Side-chain swaps in a nanobody against an actinomycete AMP-binding enzyme

The starting design was a 125-residue nanobody whose CDR2 and CDR3 loops lay against the C-terminal part of its target, an AMP-binding enzyme from Actinomycetes (possibly just one domain of it).

Target sequence: MIVGRIKDVINRAGEKVSAEEVERQLRTHPAVQDAAVIGVADTVLGERTYAFVVLDQADIRPSAMKEFLRGRGLATYKIPDRLIPVPQLPRTPMGKVDKKALRKLAPAVE

Starting nanobody: QVQLQESGGGLVQPGGSLRLSCAASGLTLDDYVIGWFRQAPGKEREFVAMIYWVIDITDYADSVKGRFTISRDNGKNTVYLQMDSLKPEDTAVYYCAARRISDDSLGPRGGFSSWGQGTQVTVSS

The two are predicted to dock like this:
């Protein structure tokens, strides 16, 4: 079985980060309704890891979410560099998360 | 800071429609979320709708879903709130607001720091 798409591997300073692994771990948090993880081009690291999360009305700081991931045993280099709450994830007509649309938000965060 | 100018308020009968405009001046809006809030007399200001400028992500308060539509015109740096099927309960001063997109935010509806002066909407029965 193919688990996620092969091109959803983020190369962060030579470390391979599976977007799907991080998304799955985020979805285990009780406040997270949905999550999408992307790699964003970075002049220093090659790519940075950005996570977009849909929260169910809970106020949760990005730092608390990162601590949650550490508590799940996620390796430090897999913890997202940016964690951004959104009210919903954009979707393609086929119903998949539109990661190209999400990449348009990345410069605004920086 | 972004400067915001609302227009389009007025008096309308129940069941009627209005379109509010929010002109944003100064900087490019790519970094911003633009929203509408309203405040009726004696009540706290409440969230109505918002739109992310750079992509078409929107959010609406439950009380206006299906009746109000937020949209933008990139060329005019303007956000619109189309208000259909208006009810007396929609009577309020409507404020346009803006915030930057940030990973500091705890939730998507909070953190608006730039505000317009408001425009009155009155729905008289």
């Amino acid at each position: 079985m193919i688990v996620g798409r092969i091109k959803d591997v983020i190369n962060r300073a030579g470390e391979k980060v599976s977007a799907e692994e991080v998304e799955r771990q985020l979805r285990t948090h009780p406040a997270v309704q949905d999550a999408a993880v992307i790699g964003v081009a970075d002049t220093v690291l090659g790519e940075r890891t950005y996570a977009f999360v849909v929260l169910d009305q809970a106020d949760i700081r990005p730092s608390a979410m990162k601590e949650f991931l550490r508590g799940r045993g996620l390796a430090t280099y897999k913890i997202p560099d940016r964690l951004i709450p959104v009210p919903q994830l954009p979707r393609t007509p086929m119903g998949k998360v539109d990661k190209k649309a999400l990449r348009k938000l990345a410069p605004a965060v920086e | 800071q972004v400067q915001l100018q609302e227009s389009g308020g007025g008096l309308v009968q129940p069941g009627g429609s209005l379109r509010l405009s929010c002109a944003a001046s100064g900087l490019t809006l790519d970094d911003y979320v633009i929203g509408w809030f309203r405040q009726a007399p004696g009540k706290e200001r409440e969230f109505v709708a918002m739109i992310y400028w750079v992509i078409d992500i929107t959010d609406y308060a439950d009380s206006v879903k299906g009746r109000f539509t937020i949209s933008r015109d990139n060329g005019k740096n303007t956000v619109y709130l189309q208000m259909d099927s208006l009810k007396p309960e929609d009577t309020a001063v409507y404020y346009c607001a803006a915030r930057r997109i940030s990973d500091d935010s705890l939730g998507p509806r909070g953190g608006f720091s730039s505000w317009g002066q408001g425009t009155q909407v009155t729905v008289s029965s």

Residues are numbered sequentially along each chain, not by an antibody scheme. All structures and binding outcomes here were predicted by computer, and none was measured.

In CDR2, the binder's Met50, Tyr52, Ile57 and Asp59 gathered around Pro87, in a target loop, and its Thr58 made a backbone hydrogen bond to the target's Gln88. The binder's Asp31, Val54, Ile55 and Ile101 lay along a target helix bearing Lys104, Leu105, Ala108 and Val109. In CDR3, Asp103 formed a salt bridge with the target's Arg82, Leu106 rested on target residues 59 to 61, and Pro108 met the target's Val86 and Pro87. Each mutant was compared with the parent sequence, meaning the best design up to that point.

Tyr52Trp was predicted to diminish binding greatly. The CDR2 tyrosine had packed against the target's Pro87, a common pairing of an aromatic face with a proline ring. With tryptophan, no reliable pose emerged, suggesting that the larger ring system did not fit.

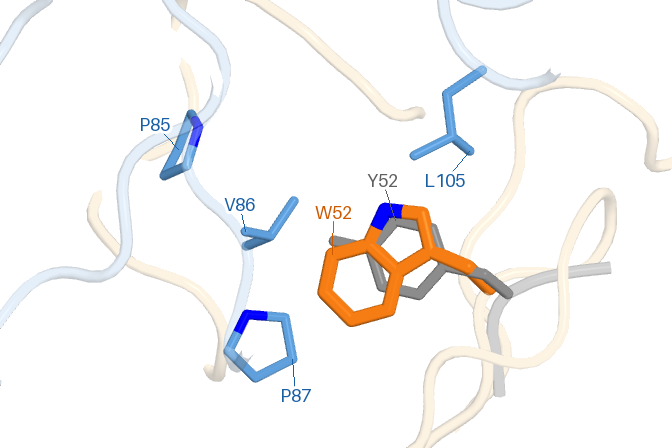
Tyr52Trp beside the target's Pro87 and Leu105, with the old side chain gray, the new one orange and target residues blue, as in all the close-ups. Each close-up shows one of several predicted models, with close polar atoms joined by dashes; only those that persist from model to model count as bonds in the text.

Tyr52Ala/Ser105Arg also brought a steep fall in predicted binding, and the complex could not be placed with confidence. Alanine removed the ring that met the target's Pro87, while arginine added bulk and charge where the CDR3 serine had only grazed the target's Pro62 and Pro85. Either could have been responsible.

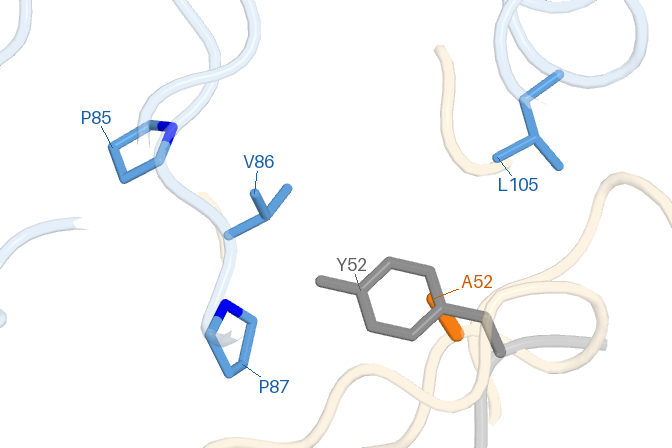
Tyr52Ala with the target's Pro85, Val86, Pro87 and Leu105.

Asp31Glu/Ile101Tyr was predicted to diminish binding sharply. Both original residues had touched Ala108 on the target helix, and the isoleucine also reached Val109. Larger side chains may have crowded this surface, but there was no dependable pose to inspect.

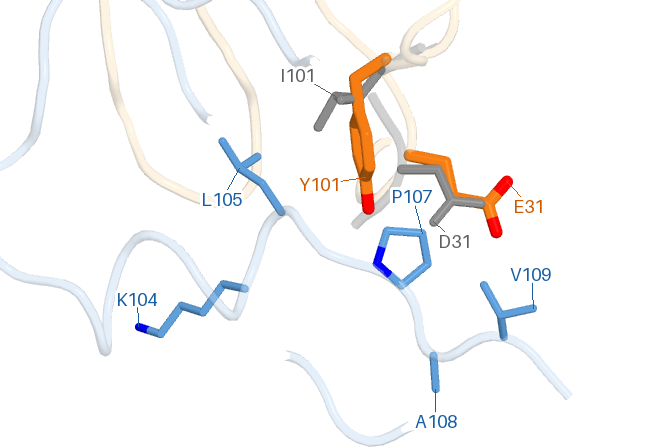
Asp31Glu/Ile101Tyr near the target's Leu105, Ala108 and Val109.

Thr28Asp/Asp31Lys, both in CDR1, was predicted to boost binding and became the parent sequence. Position 28 made no lasting contact before or after, and Lys31 packed on the target's Ala108 as aspartate had. Elsewhere, the binder's Asp103 gained the target's Ile84, and its Leu106 left Arg61. A positive charge may suit the nearby acidic end of the target, Glu110, though neither swap was tested alone.

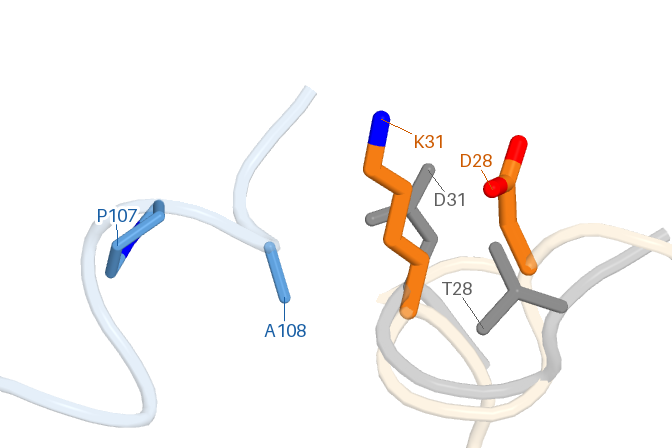
Thr28Asp/Asp31Lys with the target's Pro107 and Ala108.

With Thr58Tyr/Asp59Val in CDR2, predicted binding dropped far below that of the new parent. Valine still touched the target's Pro87, but position 58 lost its backbone hydrogen bond to the target's Gln88. The binder's Tyr52, Ile55 and Ile57 each lost a contact too, as though the whole loop had loosened.

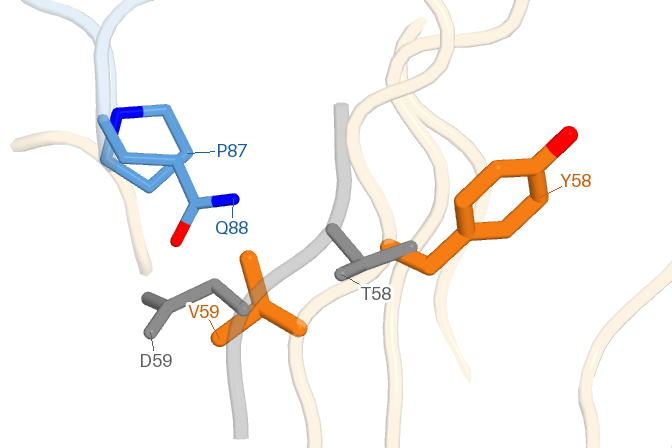
Thr58Tyr/Asp59Val beside the target's Pro87 and Gln88.

Thr58Ser/Ile101Leu was predicted to diminish binding heavily. Serine preserved the hydrogen bond to the target's Gln88. Leucine kept the target's Ala108 and Val109 but lost the contact with Leu105 and the backbone hydrogen bond to Glu110 that isoleucine made in this parent. The branching of isoleucine may have mattered, although the serine could share the blame.

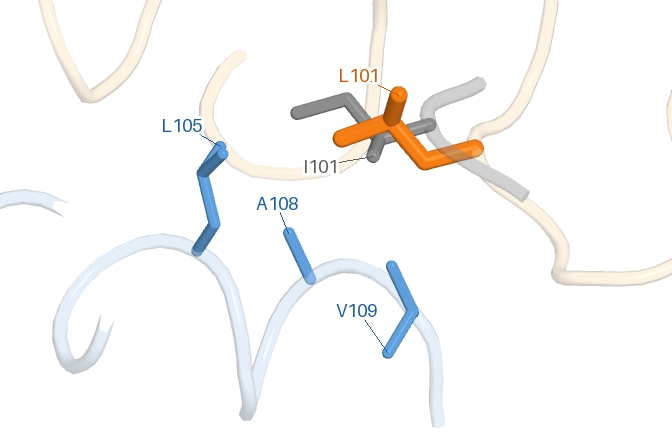
Ile101Leu against the target's Leu105, Ala108 and Val109.

Asp59Met on its own caused a large loss of predicted binding. Methionine packed on the target's Pro87 just as aspartate had, and the binder's Pro108 lost the target's Val86. So small a change in contacts hardly explained the result, but a hydrophobic residue was evidently no substitute for this aspartate.

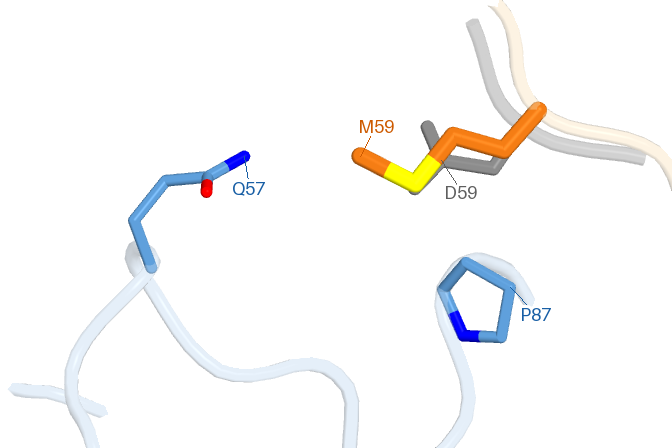
Asp59Met with the target's Gln57 and Pro87.

Tyr52Lys/Ile101Lys was predicted to diminish binding severely and gave no trustworthy pose. Both original side chains had touched the target's Leu105, with the tyrosine also on Pro87 and the isoleucine on Ala108 and Val109. Pressing charges against such a nonpolar surface probably cost hydration with nothing in return.

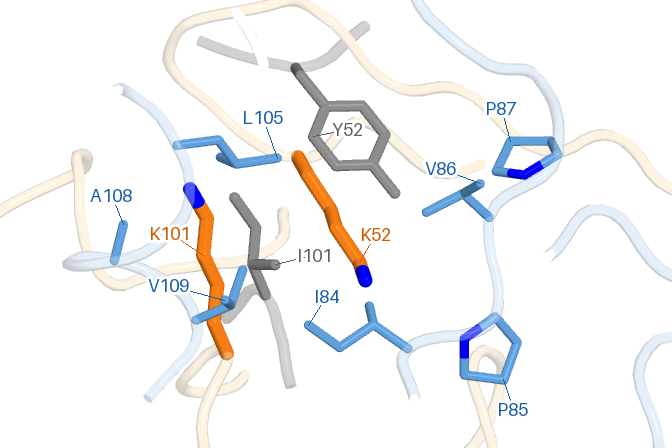
Tyr52Lys/Ile101Lys near the target's Pro87, Leu105, Ala108 and Val109.

For Asp103Pro/Leu106Met in CDR3, the prediction was diminished binding, by a more moderate margin. Proline gave up the target's Ile84 and the salt bridge to Arg82, touching Val109 instead. Methionine reached the target's Arg61, where leucine had only brushed Asp59 and Ile60. Proline may have constrained the loop unfavorably, but the two effects could not be separated.

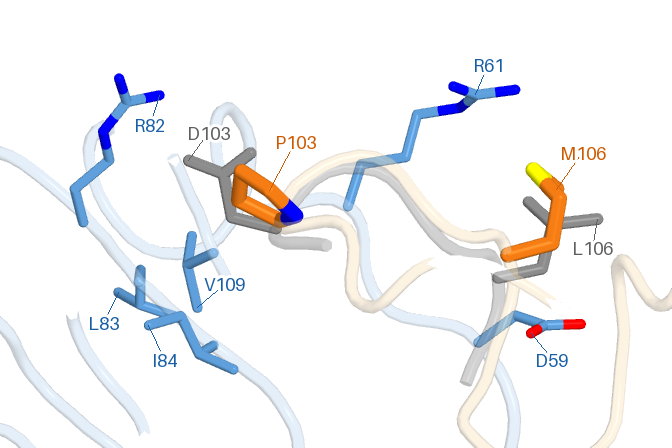
Asp103Pro/Leu106Met with the target's Arg61, Arg82, Ile84 and Val109.

Val54Met/Asp59Ile was predicted to diminish binding greatly, leaving the pose uncertain. Valine had packed on the target's Leu105 and aspartate on its Pro87. The result matched the other hydrophobic replacements of the binder's Asp59, though the longer methionine might also have interfered.

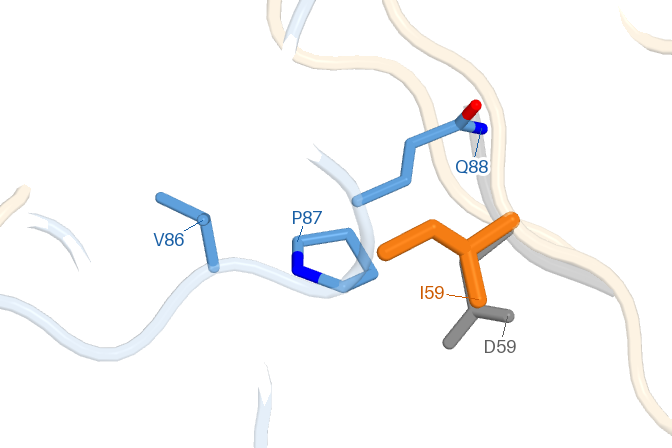
Asp59Ile near the target's Val86, Pro87 and Gln88, with the mutant laid onto the earlier design's pose.

Asp103Thr/Gly107Asn was predicted to boost binding, and both CDR3 swaps were carried forward. Threonine abandoned the target's Arg82 and Ile84 and only skimmed Pro62, so that salt bridge was dispensable here. Glycine's backbone hydrogen bond to the target's Asp59 gave way to asparagine packing on Gln57 and hydrogen bonding to its backbone. The binder's Asp104 gained a salt bridge to the target's Arg61, and its Tyr52 gained Val86 and a hydrogen bond to the Pro85 backbone. The pair appeared to have reseated CDR3.

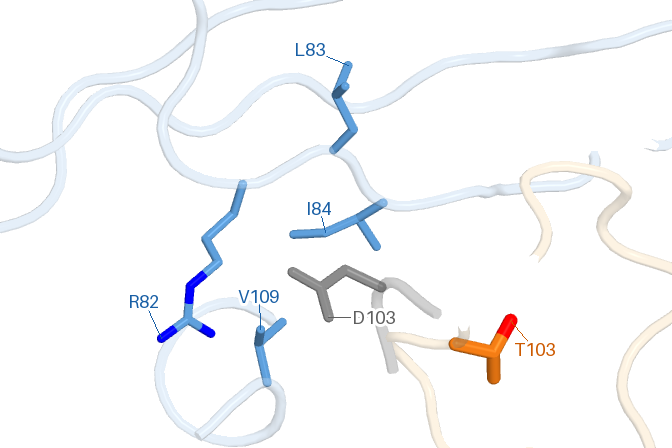
Asp103Thr with the target's Arg82, Leu83, Ile84 and Val109.

Lys31Ile/Tyr52Pro sharply diminished predicted binding. Lys31 had packed on the target's Ala108 and Glu110 and hydrogen bonded to the latter's backbone, whereas isoleucine merely grazed Arg61, implying a shifted pose. Proline kept only the target's Pro87 from the tyrosine's set of partners.

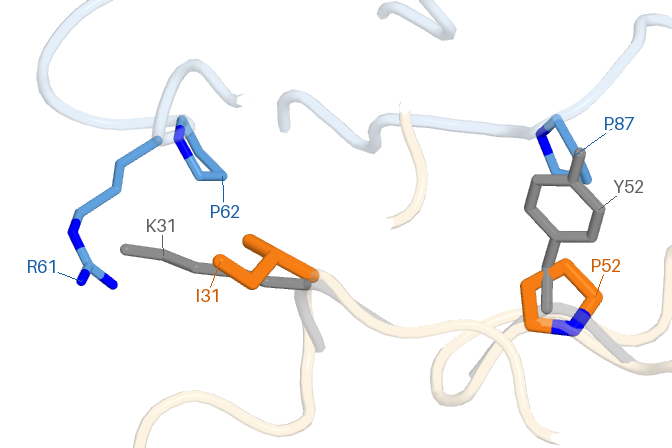
Lys31Ile/Tyr52Pro with the target's Arg61, Pro62 and Pro87, the old binder laid onto the new pose.

Ser102Val left predicted binding essentially unchanged and was not kept. Valine packed on the target's Val109, which the CDR3 serine had hardly reached, but the binder's Asp104 lost its salt bridge to the target's Arg61. The gain and loss may have cancelled.

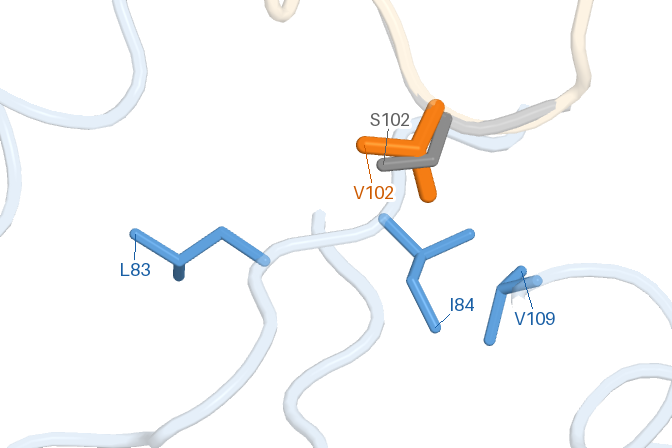
Ser102Val beside the target's Leu83, Ile84 and Val109.

Tyr52Phe was predicted to boost binding and joined the parent sequence. The ring still packed on the target's Val86, Pro87 and Leu105, while the hydrogen bond to the Pro85 backbone went with the hydroxyl. The binder's Arg99 took up a bond to that backbone, and its Ile101 gained the target's Ala108. Taken with the tryptophan, alanine, lysine and proline mutants, this suggested a nonpolar site sized for a single benzene ring.

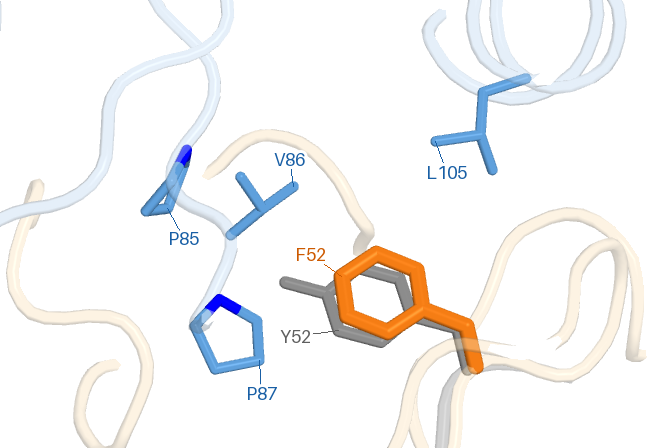
Tyr52Phe among the target's Pro85, Val86, Pro87 and Leu105.

Asp104Asn/Leu106Phe was predicted to diminish binding by a wide margin. Position 104 stayed at the fringe of the target's Arg61 and Pro62. By this stage the binder's Leu106 occupied a largely hydrophobic pocket formed by the target's Val53, Leu55, Ile60, Arg61, Pro62, Met65 and Leu83, with a backbone hydrogen bond to Ile60. Phenylalanine stayed there, trading Arg61 for Pro85, but the binder's Arg99, Ile101 and Pro108 lost contacts. The ring may have displaced the loop, or the lost charge may have mattered.

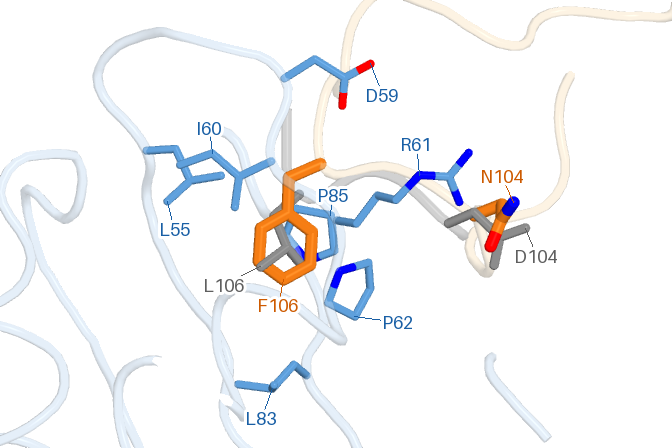
Asp104Asn/Leu106Phe near the target's Leu55, Ile60, Arg61, Pro62 and Leu83.

Pro108Ala/Gly110Leu in CDR3 boosted predicted binding and was adopted. Alanine retained proline's packing on the target's Pro85, Val86 and Pro87, and leucine reached the target's Asp59, where glycine had made no stable contact. The binder's Asn107 added a hydrogen bond to the target's Ala58 backbone, while its Arg99 lost the one to Pro85. Extra packing, a more adaptable backbone or both could account for the gain.

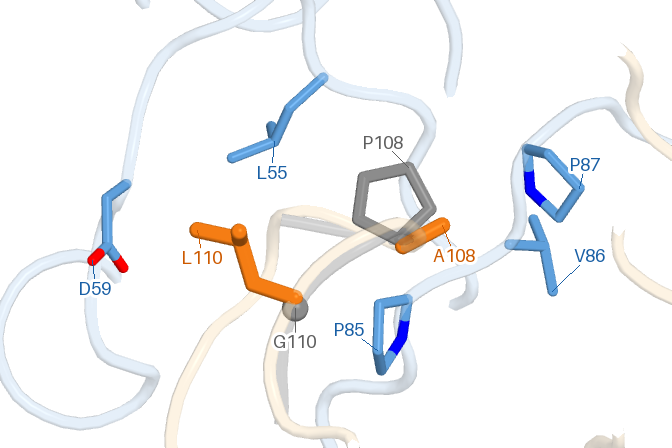
Pro108Ala/Gly110Leu with the target's Asp59, Pro85, Val86 and Pro87.

Leu106Ile was predicted to diminish binding. Isoleucine kept the backbone hydrogen bond to the target's Ile60 and much of the pocket, but no longer touched Val53 or Arg61. Since the two residues are isomers, shape was the likely cause: isoleucine branches nearer the backbone and seemed to reach less deeply.

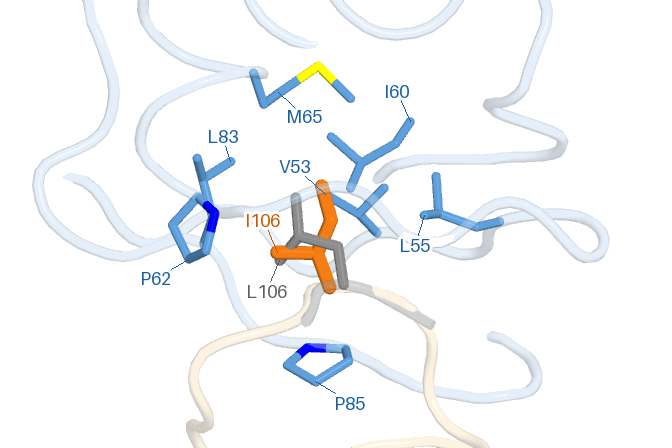
Leu106Ile among the target's Val53, Leu55, Ile60, Met65 and Leu83.

Arg99Leu/Ser105Asn led to a large decline in predicted binding. Leucine packed on the target's Pro87, where arginine had only brushed Pro85, and asparagine lost serine's hydrogen bond to the target's Asp59. The binder's Phe52 and Ile57 both came off Pro87, so the new contact may have come at the expense of established ones.

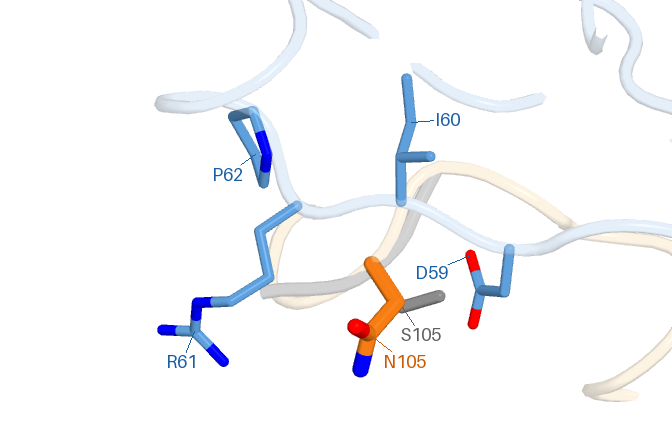
Ser105Asn beside the target's Asp59, Ile60, Arg61 and Pro62.

The best design overall carried Thr28Asp/Asp31Lys/Tyr52Phe/Asp103Thr/Gly107Asn/Pro108Ala/Gly110Leu. It was predicted to bind far better than the starting nanobody, with a confidently modelled interface.

Final nanobody: QVQLQESGGGLVQPGGSLRLSCAASGLDLDKYVIGWFRQAPGKEREFVAMIFWVIDITDYADSVKGRFTISRDNGKNTVYLQMDSLKPEDTAVYYCAARRISTDSLNARLGFSSWGQGTQVTVSS

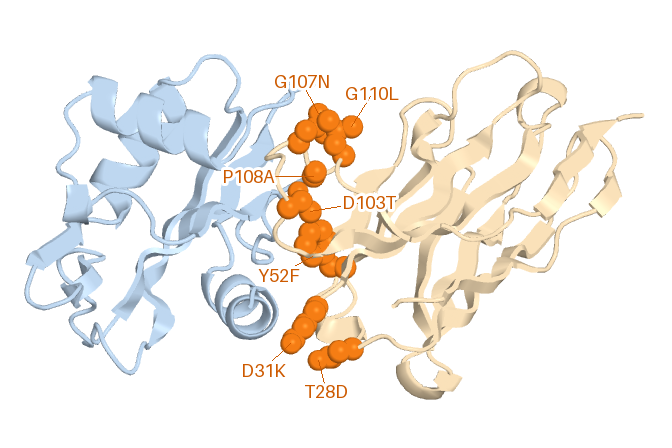
The whole final complex, with the target pale blue, the binder pale orange and the side chains that differ from the start as orange spheres.

The predictions favored a binder built around two nonpolar sites. At the target's Val86, Pro87 and Leu105, they preferred phenylalanine at binder position 52, with Met50, Ile57, Asp59 and Ala108 also surrounding the proline. In the pocket lined by the target's Val53, Leu55, Ile60, Met65 and Leu83, they preferred leucine at binder position 106. Hydrogen bonds framed these sites, from the binder's Thr58 to the target's Gln88, from Ser105 to the target's Asp59, and from Asn107 to the backbone of the target's Gln57 and Ala58, with the binder's Leu110 packing alongside. Along the target helix, the best design kept aliphatic Val54, Ile55 and Ile101, together with Lys31.

The clearest things to avoid, each shown by a single swap, were tryptophan at binder position 52, methionine at 59 and isoleucine at 106. Paired swaps also argued against nonaromatic residues at 52, other hydrophobic residues at 59, and replacing Ile101 or Ser105. Overall, the predictions favored side chains that matched the shape of each site over ones that simply added hydrophobic bulk.